# A nanobody against an archaeal photosystem reaction center subunit H

The target is a small protein from a Halobacteriales archaeon, annotated as photosystem reaction center subunit H. Its site combines a hydrophobic helical surface with neighboring strands and loops that carry acidic residues. The binder is a 117-residue nanobody, a single antibody domain with binding loops called CDR1, CDR2 and CDR3.

Target sequence: MTDILAQNLIEKGVMRNDGKEMGTLENITVDLQTGKLESIVVRPKEDIVQSDFEGYDKNSEGNFLVPVGLVESVTDNIMVKDIKELMS

Starting nanobody: QVQLVESGGGLVQPGGSLRLSCAASRSILSLLLVGWYRQAPGKERESVASHVGSSLIKYADSVKGRFTISRDNAKNTVYLQMNSLKPEDTAVYYCTTIDRYDVSRSWGQGTQVTVSS

Predicted complex (target, then binder):
Amino acid sequence: MTDILAQNLIEKGVMRNDGKEMGTLENITVDLQTGKLESIVVRPKEDIVQSDFEGYDKNSEGNFLVPVGLVESVTDNIMVKDIKELMS
Amino acid sequence: QVQLVESGGGLVQPGGSLRLSCAASRSILSLLLVGWYRQAPGKERESVASHVGSSLIKYADSVKGRFTISRDNAKNTVYLQMNSLKPEDTAVYYCTTIDRYDVSRSWGQGTQVTVSS
């Protein structure tokens, strides 16, 4: 199956490829000019530290915006690449 | 496919300054990373400065305090201000970007910076 309803993503955990648990999918943003998905909105788990989200934009509700290009797979969890690896 | 055109390179004496510019063919707001790499003859290409998202900036240790990356979103242009230049800074400087949607990297053609007495 190559597509999924957005509401079925809302409850999924968001994890980095190295196994770090980042939080839970809260929402998804869309660029209104192009119609492209832009970011997943991640509600951070309570014990997350600042360095785990360094480099991501944060919205007014305290959730982090992970660009969709960093989403590598969606299985039981949404797997994301560490944004800091892009800076090497 | 983002086309990147660097400018501002040249010959400068040690201690001098240069400002490199990189014009992008589309909005840099759609780019996840903008940055500068350099390559001296016989050496590997190395990262100089990177700007990710709205706030994360990283510099190579060899340029910290001397170089500053910045961007002008209205002009779709990325800058590298290079102060207190040293002969070791002599290299071809490349602008680079990473697309936010597919994480593909693009490179400019490079601009030569030569620091010599």
């Amino acid at each position: 199956m190559t597509d999924i309803l957005a509401q079925n993503l809302i409850e999924k955990g968001v994890m980095r490829n190295d196994g770090k648990e980042m939080g839970t999918l809260e929402n998804i943003t869309v660029d209104l000019q192009t119609g492209k998905l832009e970011s997943i909105v991640v509600r951070p788990k309570e014990d997350i530290v600042q360095s785990d989200f360094e480099g991501y934009d944060k919205n007014s509700e305290g959730n982090f915006l992970v660009p969709v290009g960093l989403v590598e797979s969606v299985t039981d969890n949404i797997m994301v690449k560490d944004i800091k690896e892009l800076m090497s | 496919q983002v086309q990147l055109v660097e400018s501002g390179g040249g010959l400068v004496q040690p201690g001098g300054s240069l400002r490199l510019s990189c014009a992008a063919s589309r909005s840099i707001l759609s780019l996840l990373l903008v940055g500068w790499y350099r390559q001296a003859p016989g050496k590997e290409r190395e990262s100089v400065a990177s700007h990710v998202g709205s706030s994360l900036i990283k510099y190579a240790d060899s340029v910290k305090g001397r170089f500053t990356i910045s961007r002008d979103n209205a002009k779709n242009t990325v800058y590298l201000q290079m102060n207190s230049l040293k002969p070791e800074d002599t290299a071809v400087y490349y602008c680079t970007t990473i697309d936010r949607y597919d994480v593909s990297r693009s490179w400019g053609q490079g601009t030569q910076v030569t620091v010599s007495s």

Numbering runs sequentially along each chain and follows no antibody scheme. The target's helical surface includes Gly69, Leu70, Ile83, Leu86 and Met87, with Pro67 alongside. Target Glu38 and Ser39 lie on a strand, and target Glu54, Gly55 and Asp57 in a loop.

All structures and effects described here are computed predictions, assessed at the interface, and none is measured. Each variant adds mutations to the nanobody that is the best design so far, and these are carried forward only if the variant outranks it.

## The helical surface and its rim

Our model suggests that p.Leu32Glu + p.Leu33Phe hinders recognition of the target. In CDR1, Leu32 rests against target Pro67, Leu70, Ile83 and Leu86; glutamate keeps all but Leu70. Phe33 covers target Leu86 and Met87 as leucine does, while the binder's Ser50 loses target Met87 and its Arg100 loses Pro67. A charge among nonpolar side chains is a plausible cost, though the bulkier ring may contribute.

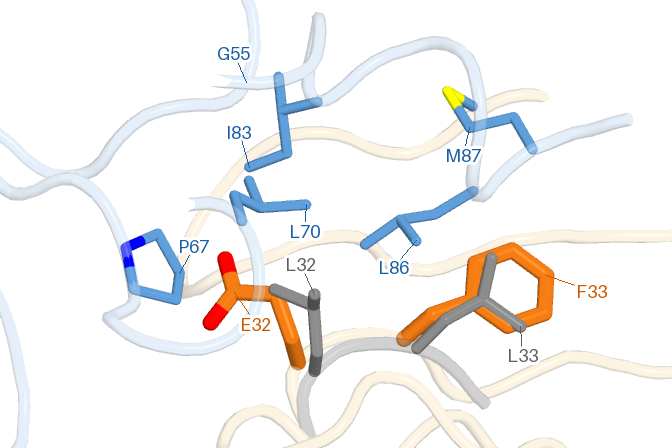
p.Leu32Glu + p.Leu33Phe near target Pro67, Leu70, Ile83, Leu86 and Met87, with old side chains in gray, new ones in orange and target residues in blue. The close-ups each come from a single predicted structure, whose polar contacts are dashed; the text goes by what most predictions agree on, which may be fewer bonds.

Our model estimates that p.Ser50Gln + p.Leu56Val leaves binding about the same. In CDR2, Gln50 adds a hydrogen bond to the backbone of target Met87, while the shorter Val56 keeps target Gly55 but gives up Glu54 and Met87. Binder Ser55 gains hydrogen bonding to target Asp57, and CDR1 loses some packing. The gains and losses may cancel.

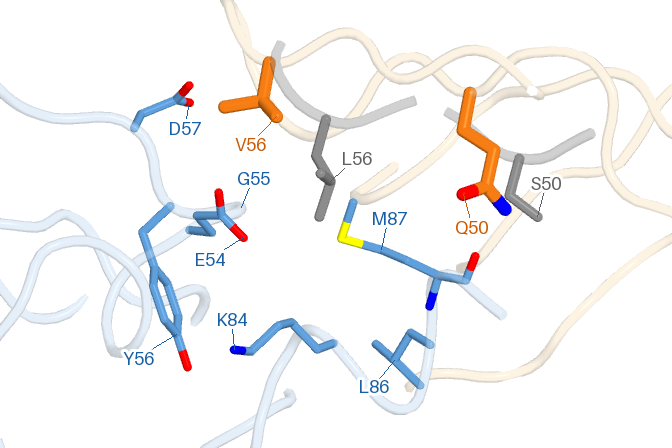
p.Ser50Gln + p.Leu56Val beside target Glu54, Gly55, Asp57 and Met87.

The pair p.Leu33Gln + p.Arg100Asn is predicted to be roughly neutral for binding. Gln33 trades packing on target Leu86 and Met87 for a hydrogen bond to the Leu86 backbone. In CDR3, Asn100 gives up arginine's contacts with target Ser39 and Pro67 but bonds to the backbone of Glu38, Val68 and Gly69. Amides apparently can compensate where target backbone is within reach.

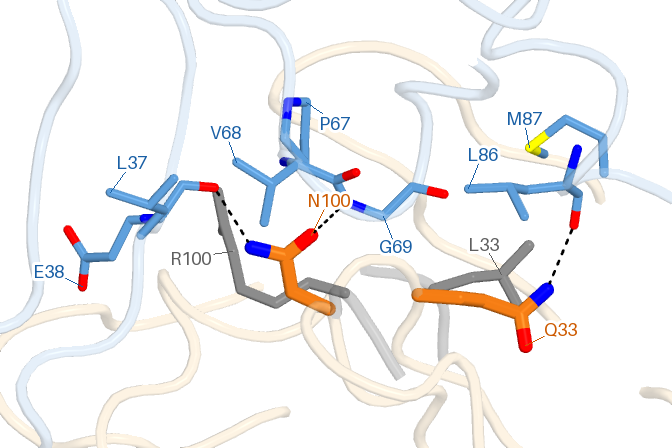
p.Leu33Gln + p.Arg100Asn with target Glu38, Val68, Gly69, Leu86 and Met87.

Relative to the best design so far, still the starting nanobody, p.Arg100Asp + p.Arg105Lys is predicted to bind far worse. The variant has no reliable modelled position on the target, so its contacts cannot be read. Aspartate would bring negative charge near target Glu38, and lysine might not reproduce Arg105's hydrogen bond to the backbone of target Leu86, but both explanations are conjecture.

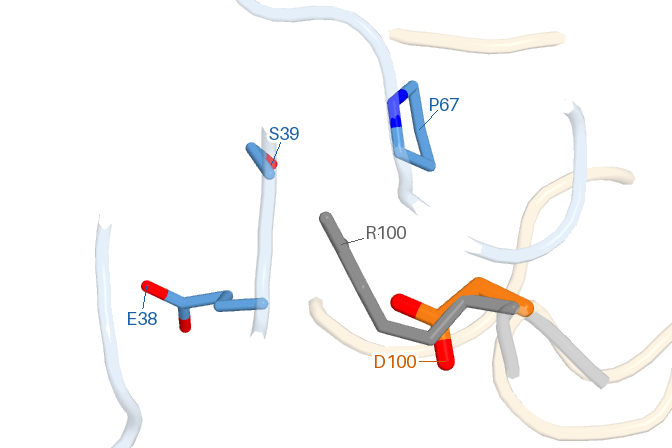
p.Arg100Asp with target Glu38, Ser39 and Pro67.

Following p.Ser54Asn + p.Ile98Trp, the binder is expected to hold the target much less tightly. Originally, Ser54 hydrogen-bonds to target Asp57, and Ile98 in CDR3 leans on target Leu86. The model cannot place this variant with confidence. Tryptophan may be too large for the space beside Leu86, although its effect is not isolated.

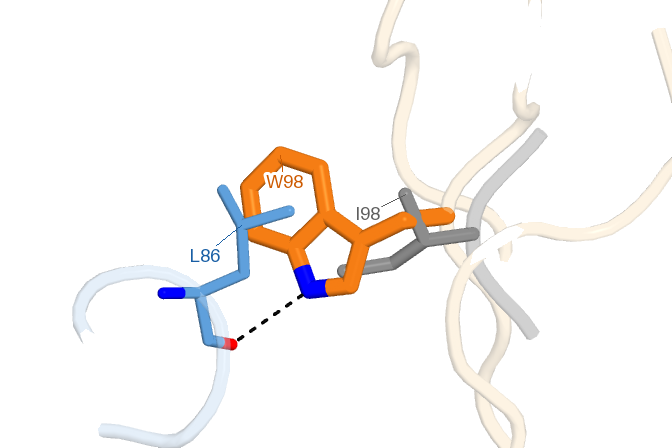
p.Ile98Trp beside target Leu86.

Our model suggests that p.Leu32Gln + p.Ser54Asn impairs recognition. Asn54 preserves hydrogen bonding to target Asp57, and Gln32, like glutamate earlier, loses target Leu70. Binder Arg100 gains a salt bridge to target Asp57 but loses its bonds to Ser39 and Gly69. Even an uncharged polar group may suit position 32 poorly. Since Asn54 can be placed here, tryptophan becomes the likelier cause of the previous collapse.

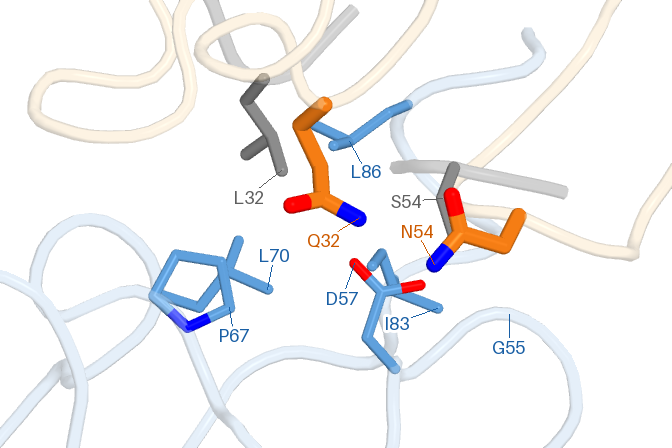
p.Leu32Gln + p.Ser54Asn near target Asp57, Pro67, Leu70, Ile83 and Leu86.

Our model estimates that p.Leu33Val + p.Lys58Glu diminishes binding. Val33 still reaches target Leu86 but no longer Met87. Glu58, in CDR2, stays against target Met87 and adds a salt bridge to Lys84. Exposed salt bridges often yield little because both charges are already well solvated, so this one may not repay packing that is lost without replacement.

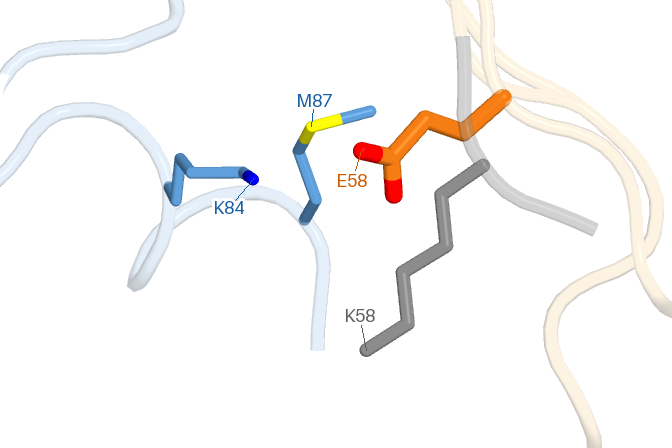
p.Lys58Glu with target Lys84 and Met87.

## The acidic loop and strand

The combination p.Gly53Ile + p.Leu56Ile is predicted to be unfavorable for binding. Binder Gly53 only grazes target Gly55 and Asp57, whereas isoleucine reaches Pro67 and Ile83. Ile56 keeps leucine's partners. However, binder Ser54 loses its backbone hydrogen bond to target Asp57, and Ser50 leaves target Met87. The branched side chains may shift CDR2 enough to outweigh the added packing.

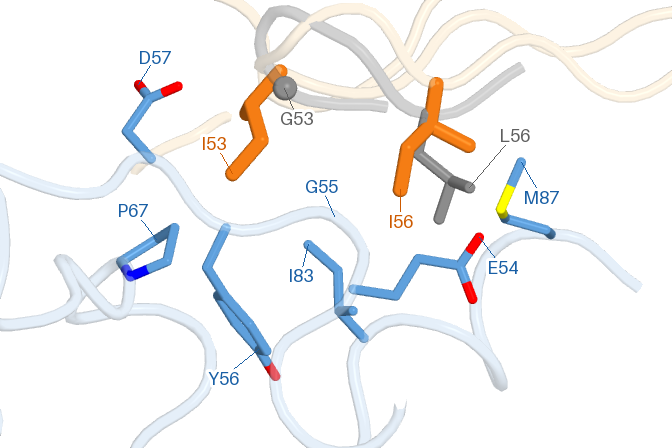
p.Gly53Ile + p.Leu56Ile among target Glu54, Gly55, Asp57, Pro67, Ile83 and Met87.

Relative to the best design so far, p.Gly53Arg + p.Arg100Tyr is predicted to bind better. Arg53 forms a salt bridge with target Asp57, which glycine has no side chain to make. Tyr100 lies against target Glu38 and Pro67 and retains a hydrogen bond to Ser39, though the backbone bonds at this position disappear. Binder Leu56 also gains target Lys84. Complementary charge and a well-seated ring could both help, and both mutations are carried forward.

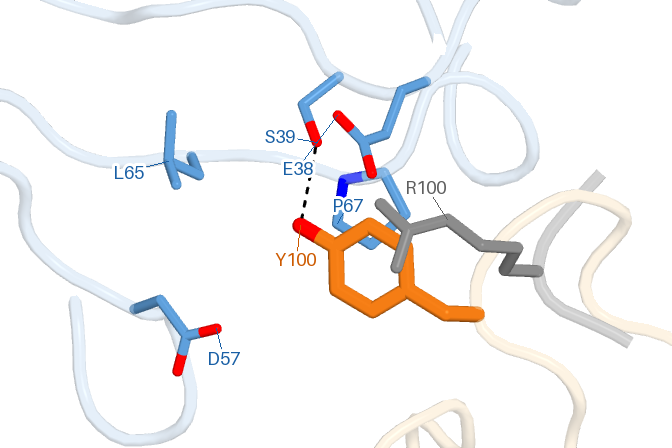
p.Arg100Tyr with target Glu38, Ser39 and Pro67.

Following p.Arg53Asn + p.Val103Asp, the binder is expected to attach far less tightly. Asn53 bonds to the backbone of target Gly55 but cannot keep the Asp57 salt bridge. In CDR3, Asp103 abandons valine's packing on target Gly69, Leu70 and Leu86 for a salt bridge with Lys81. Binder Tyr101 also loses its hydrogen bond to target Glu38. The new polar contacts seem a poor exchange.

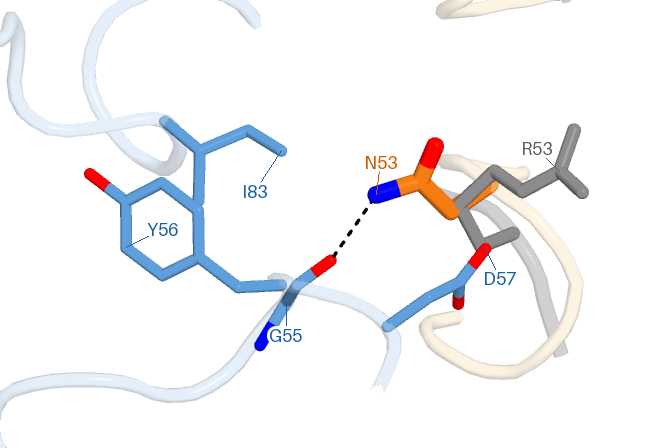
p.Arg53Asn beside target Gly55 and Asp57.

Our model suggests that p.Ser54Pro + p.Tyr101Glu weakens recognition. Ser54 hardly meets target Asp57 at this stage, and proline settles against Gly55. The clearer change is in CDR3, where Tyr101 packs against target Glu38 and hydrogen-bonds to it. Glu101 instead puts negative charge near target Asp31 and Glu38, and repulsion plausibly outweighs its new backbone bond to Gly69.

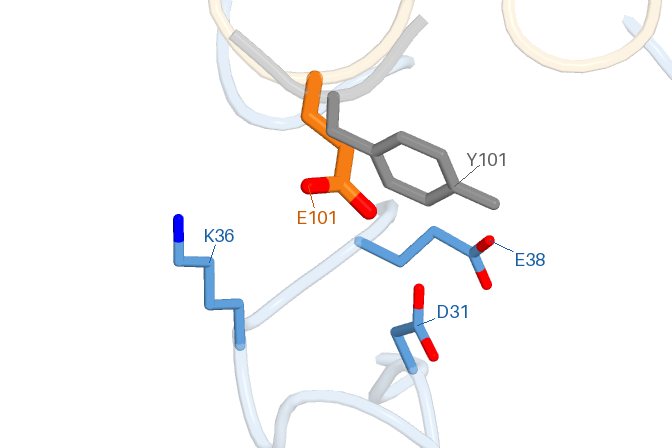
p.Tyr101Glu near target Asp31 and Glu38.

Our model estimates that p.Tyr101Thr + p.Val103Asp reduces binding. Thr101 touches target Val68 and makes a backbone bond with Gly69, but loses Glu38. Asp103 again pairs with target Lys81 while leaving Leu70 and Leu86. Both Asp103 variants fare poorly, which suggests that this position prefers a nonpolar side chain, though neither tests it alone.

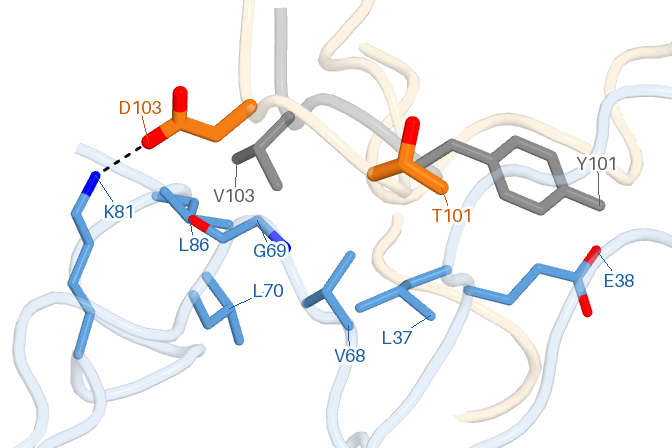
p.Tyr101Thr + p.Val103Asp with target Glu38, Val68, Gly69, Leu70, Lys81 and Leu86.

The pair p.Tyr100Phe + p.Arg105His is predicted to be unfavorable for binding. Phe100 keeps the packing on target Glu38 and Pro67 but lacks the hydroxyl that bonds to Ser39. The shorter His105 makes no lasting contact, forfeiting arginine's bond to the backbone of target Leu86. Binder Tyr101 loses its bond to target Glu38 too, so depleted hydrogen bonding in CDR3 is a likely explanation.

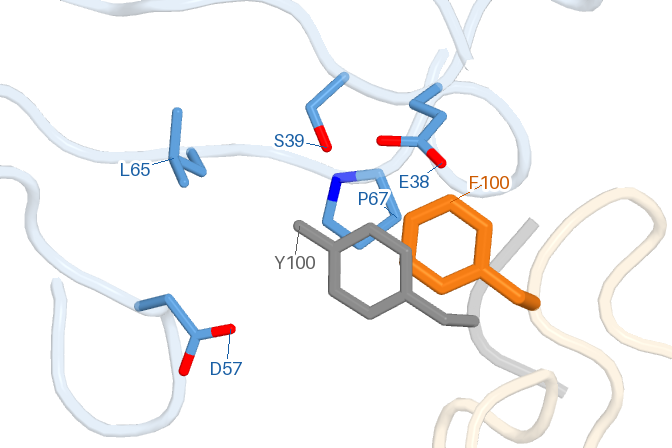
p.Tyr100Phe with target Glu38, Ser39 and Pro67.

## Around target Ile83 and Met87

Compared with the best design so far, p.Leu32Ile + p.Val52Leu is expected to bind better. In the current design Leu32 touches target Pro67 and Leu86, and isoleucine adds Ile83. Leu52, in CDR2, keeps valine's partners, target Gly55, Ile83 and Met87, with a slightly larger side chain. Nearby, binder Ser54 gains hydrogen bonds to target Gly55 and Asp57. A snugger hydrophobic fit may seat this loop better. Both mutations are kept.

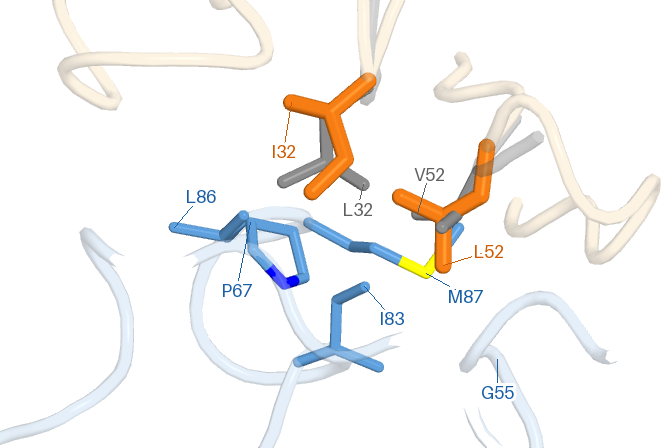
p.Leu32Ile + p.Val52Leu against target Gly55, Pro67, Ile83, Leu86 and Met87.

Following p.Ser54His + p.Leu56Asn, the binder is expected to grip much less tightly. His54 contacts the target loop and bonds to Asp57, but loses serine's bonds involving backbone atoms. Leu56 spans target Glu54, Gly55, Lys84 and Met87, whereas asparagine merely brushes Met87. Binder Ile32 and Ser50 also lose contacts. Since valine at 56 is tolerated in an earlier variant, polarity may matter more there than reduced reach.

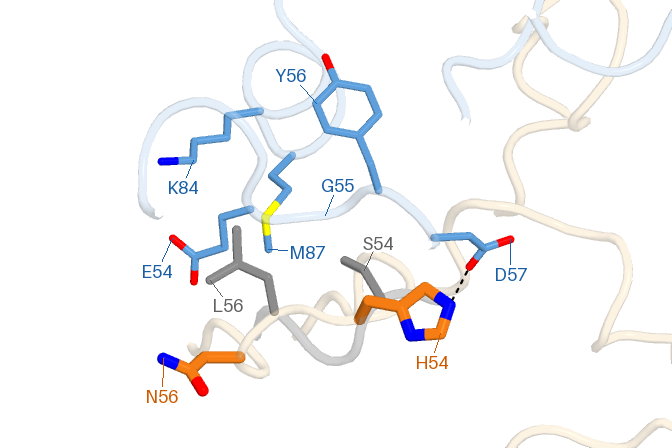
p.Ser54His + p.Leu56Asn near target Glu54, Gly55, Asp57, Lys84 and Met87.

Our model suggests that p.Ser50Met + p.Lys58Arg hinders recognition. Both binder positions touch target Met87 before and after, so the contacts do not explain the decline.

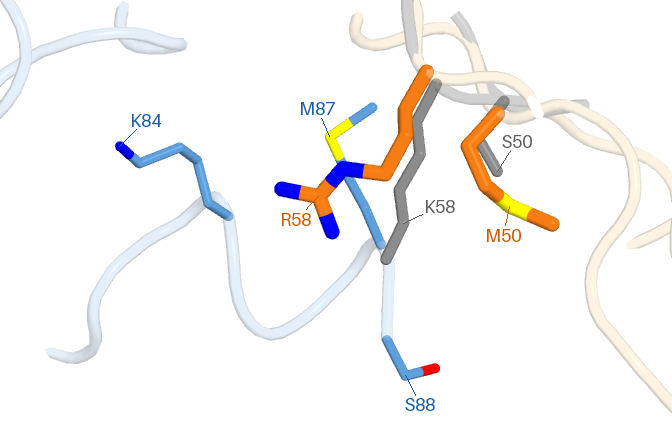
p.Ser50Met + p.Lys58Arg around target Met87.

## CDR3 along the target surface

Our model estimates that p.Val103Leu + p.Ser104Glu boosts binding. Leu103 keeps target Gly69 and Leu70 but drops Leu86, and neither serine nor glutamate at 104 makes a persistent contact. The gain is not evident from these contacts, although leucine may fit its remaining partners more closely. Both mutations are carried forward.

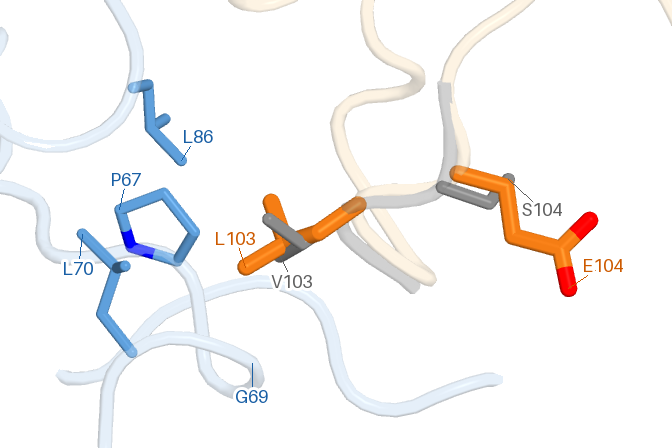
p.Val103Leu + p.Ser104Glu near target Gly69, Leu70 and Leu86.

The combination p.Ser54Pro + p.Tyr101Met is predicted to be unfavorable for binding. Tyr101 now hydrogen-bonds to target Asp31 and Glu38; methionine touches both but cannot donate those bonds. Pro54 rests on target Asp57 but, having neither a hydroxyl nor a backbone NH, loses serine's bonds to Gly55 and Asp57. Packing alone seems insufficient at these acidic edges.

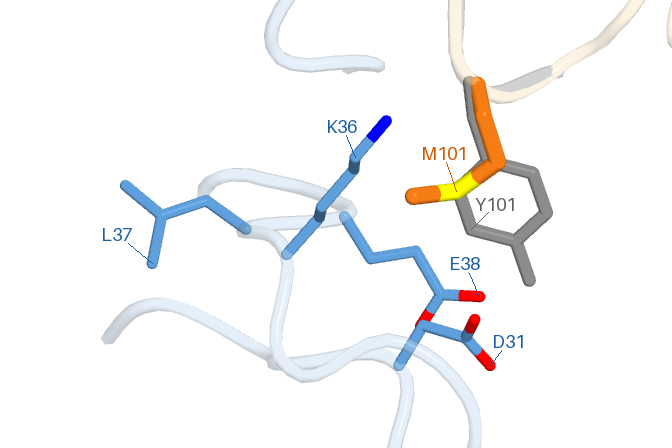
p.Tyr101Met beside target Asp31 and Glu38.

## The whole interface

The best design overall carries p.Leu32Ile + p.Val52Leu + p.Gly53Arg + p.Arg100Tyr + p.Val103Leu + p.Ser104Glu. It is predicted to bind far better than the starting nanobody, and its interface is modelled with confidence.

Final nanobody: QVQLVESGGGLVQPGGSLRLSCAASRSILSLILVGWYRQAPGKERESVASHLRSSLIKYADSVKGRFTISRDNAKNTVYLQMNSLKPEDTAVYYCTTIDYYDLERSWGQGTQVTVSS

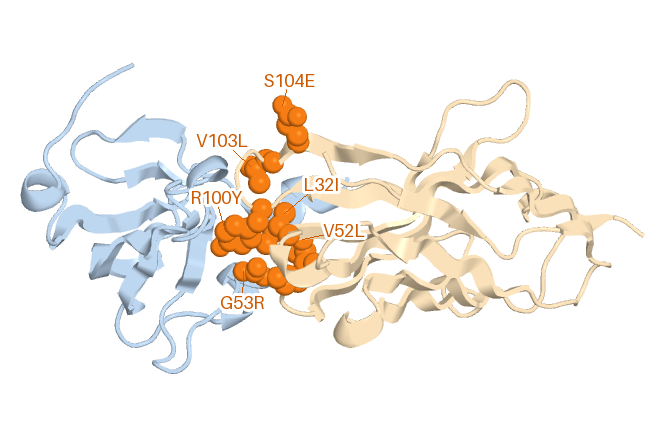
The final complex, with the target in pale blue, the binder in pale orange and side chains that differ from the start as orange spheres.

The predictions favor aliphatic side chains over the target's hydrophobic surface. Binder Ile32, Leu33, Leu52, Leu56 and Ile98 together cover target Pro67, Ile83, Leu86 and Met87, while Leu103 covers target Gly69 and Leu70. Binder Ser50 and Lys58 also flank target Met87, and enlarging both brings no predicted benefit.

Around the rim, the predictions favor positive charge and hydrogen-bond donors. Binder Arg53 pairs with target Asp57, and the small Ser54 bonds to the same loop. Binder Tyr100 and Tyr101 combine ring packing with hydrogen bonds, the first to target Ser39 and the second to Asp31 and Glu38. Binder Arg105 and framework Tyr37 bond to the backbone of target Leu86 and Ser88, respectively.

The predictions argue against acidic residues at binder positions 32, 100, 101 and 103, polar replacements at 32 and 56, tryptophan at 98, and giving up the hydroxyls at 54, 100 and 101. Because every variant changes two residues, these preferences are inferences. Overall, the model favors keeping the hydrophobic center covered while adding polar contacts at its edge.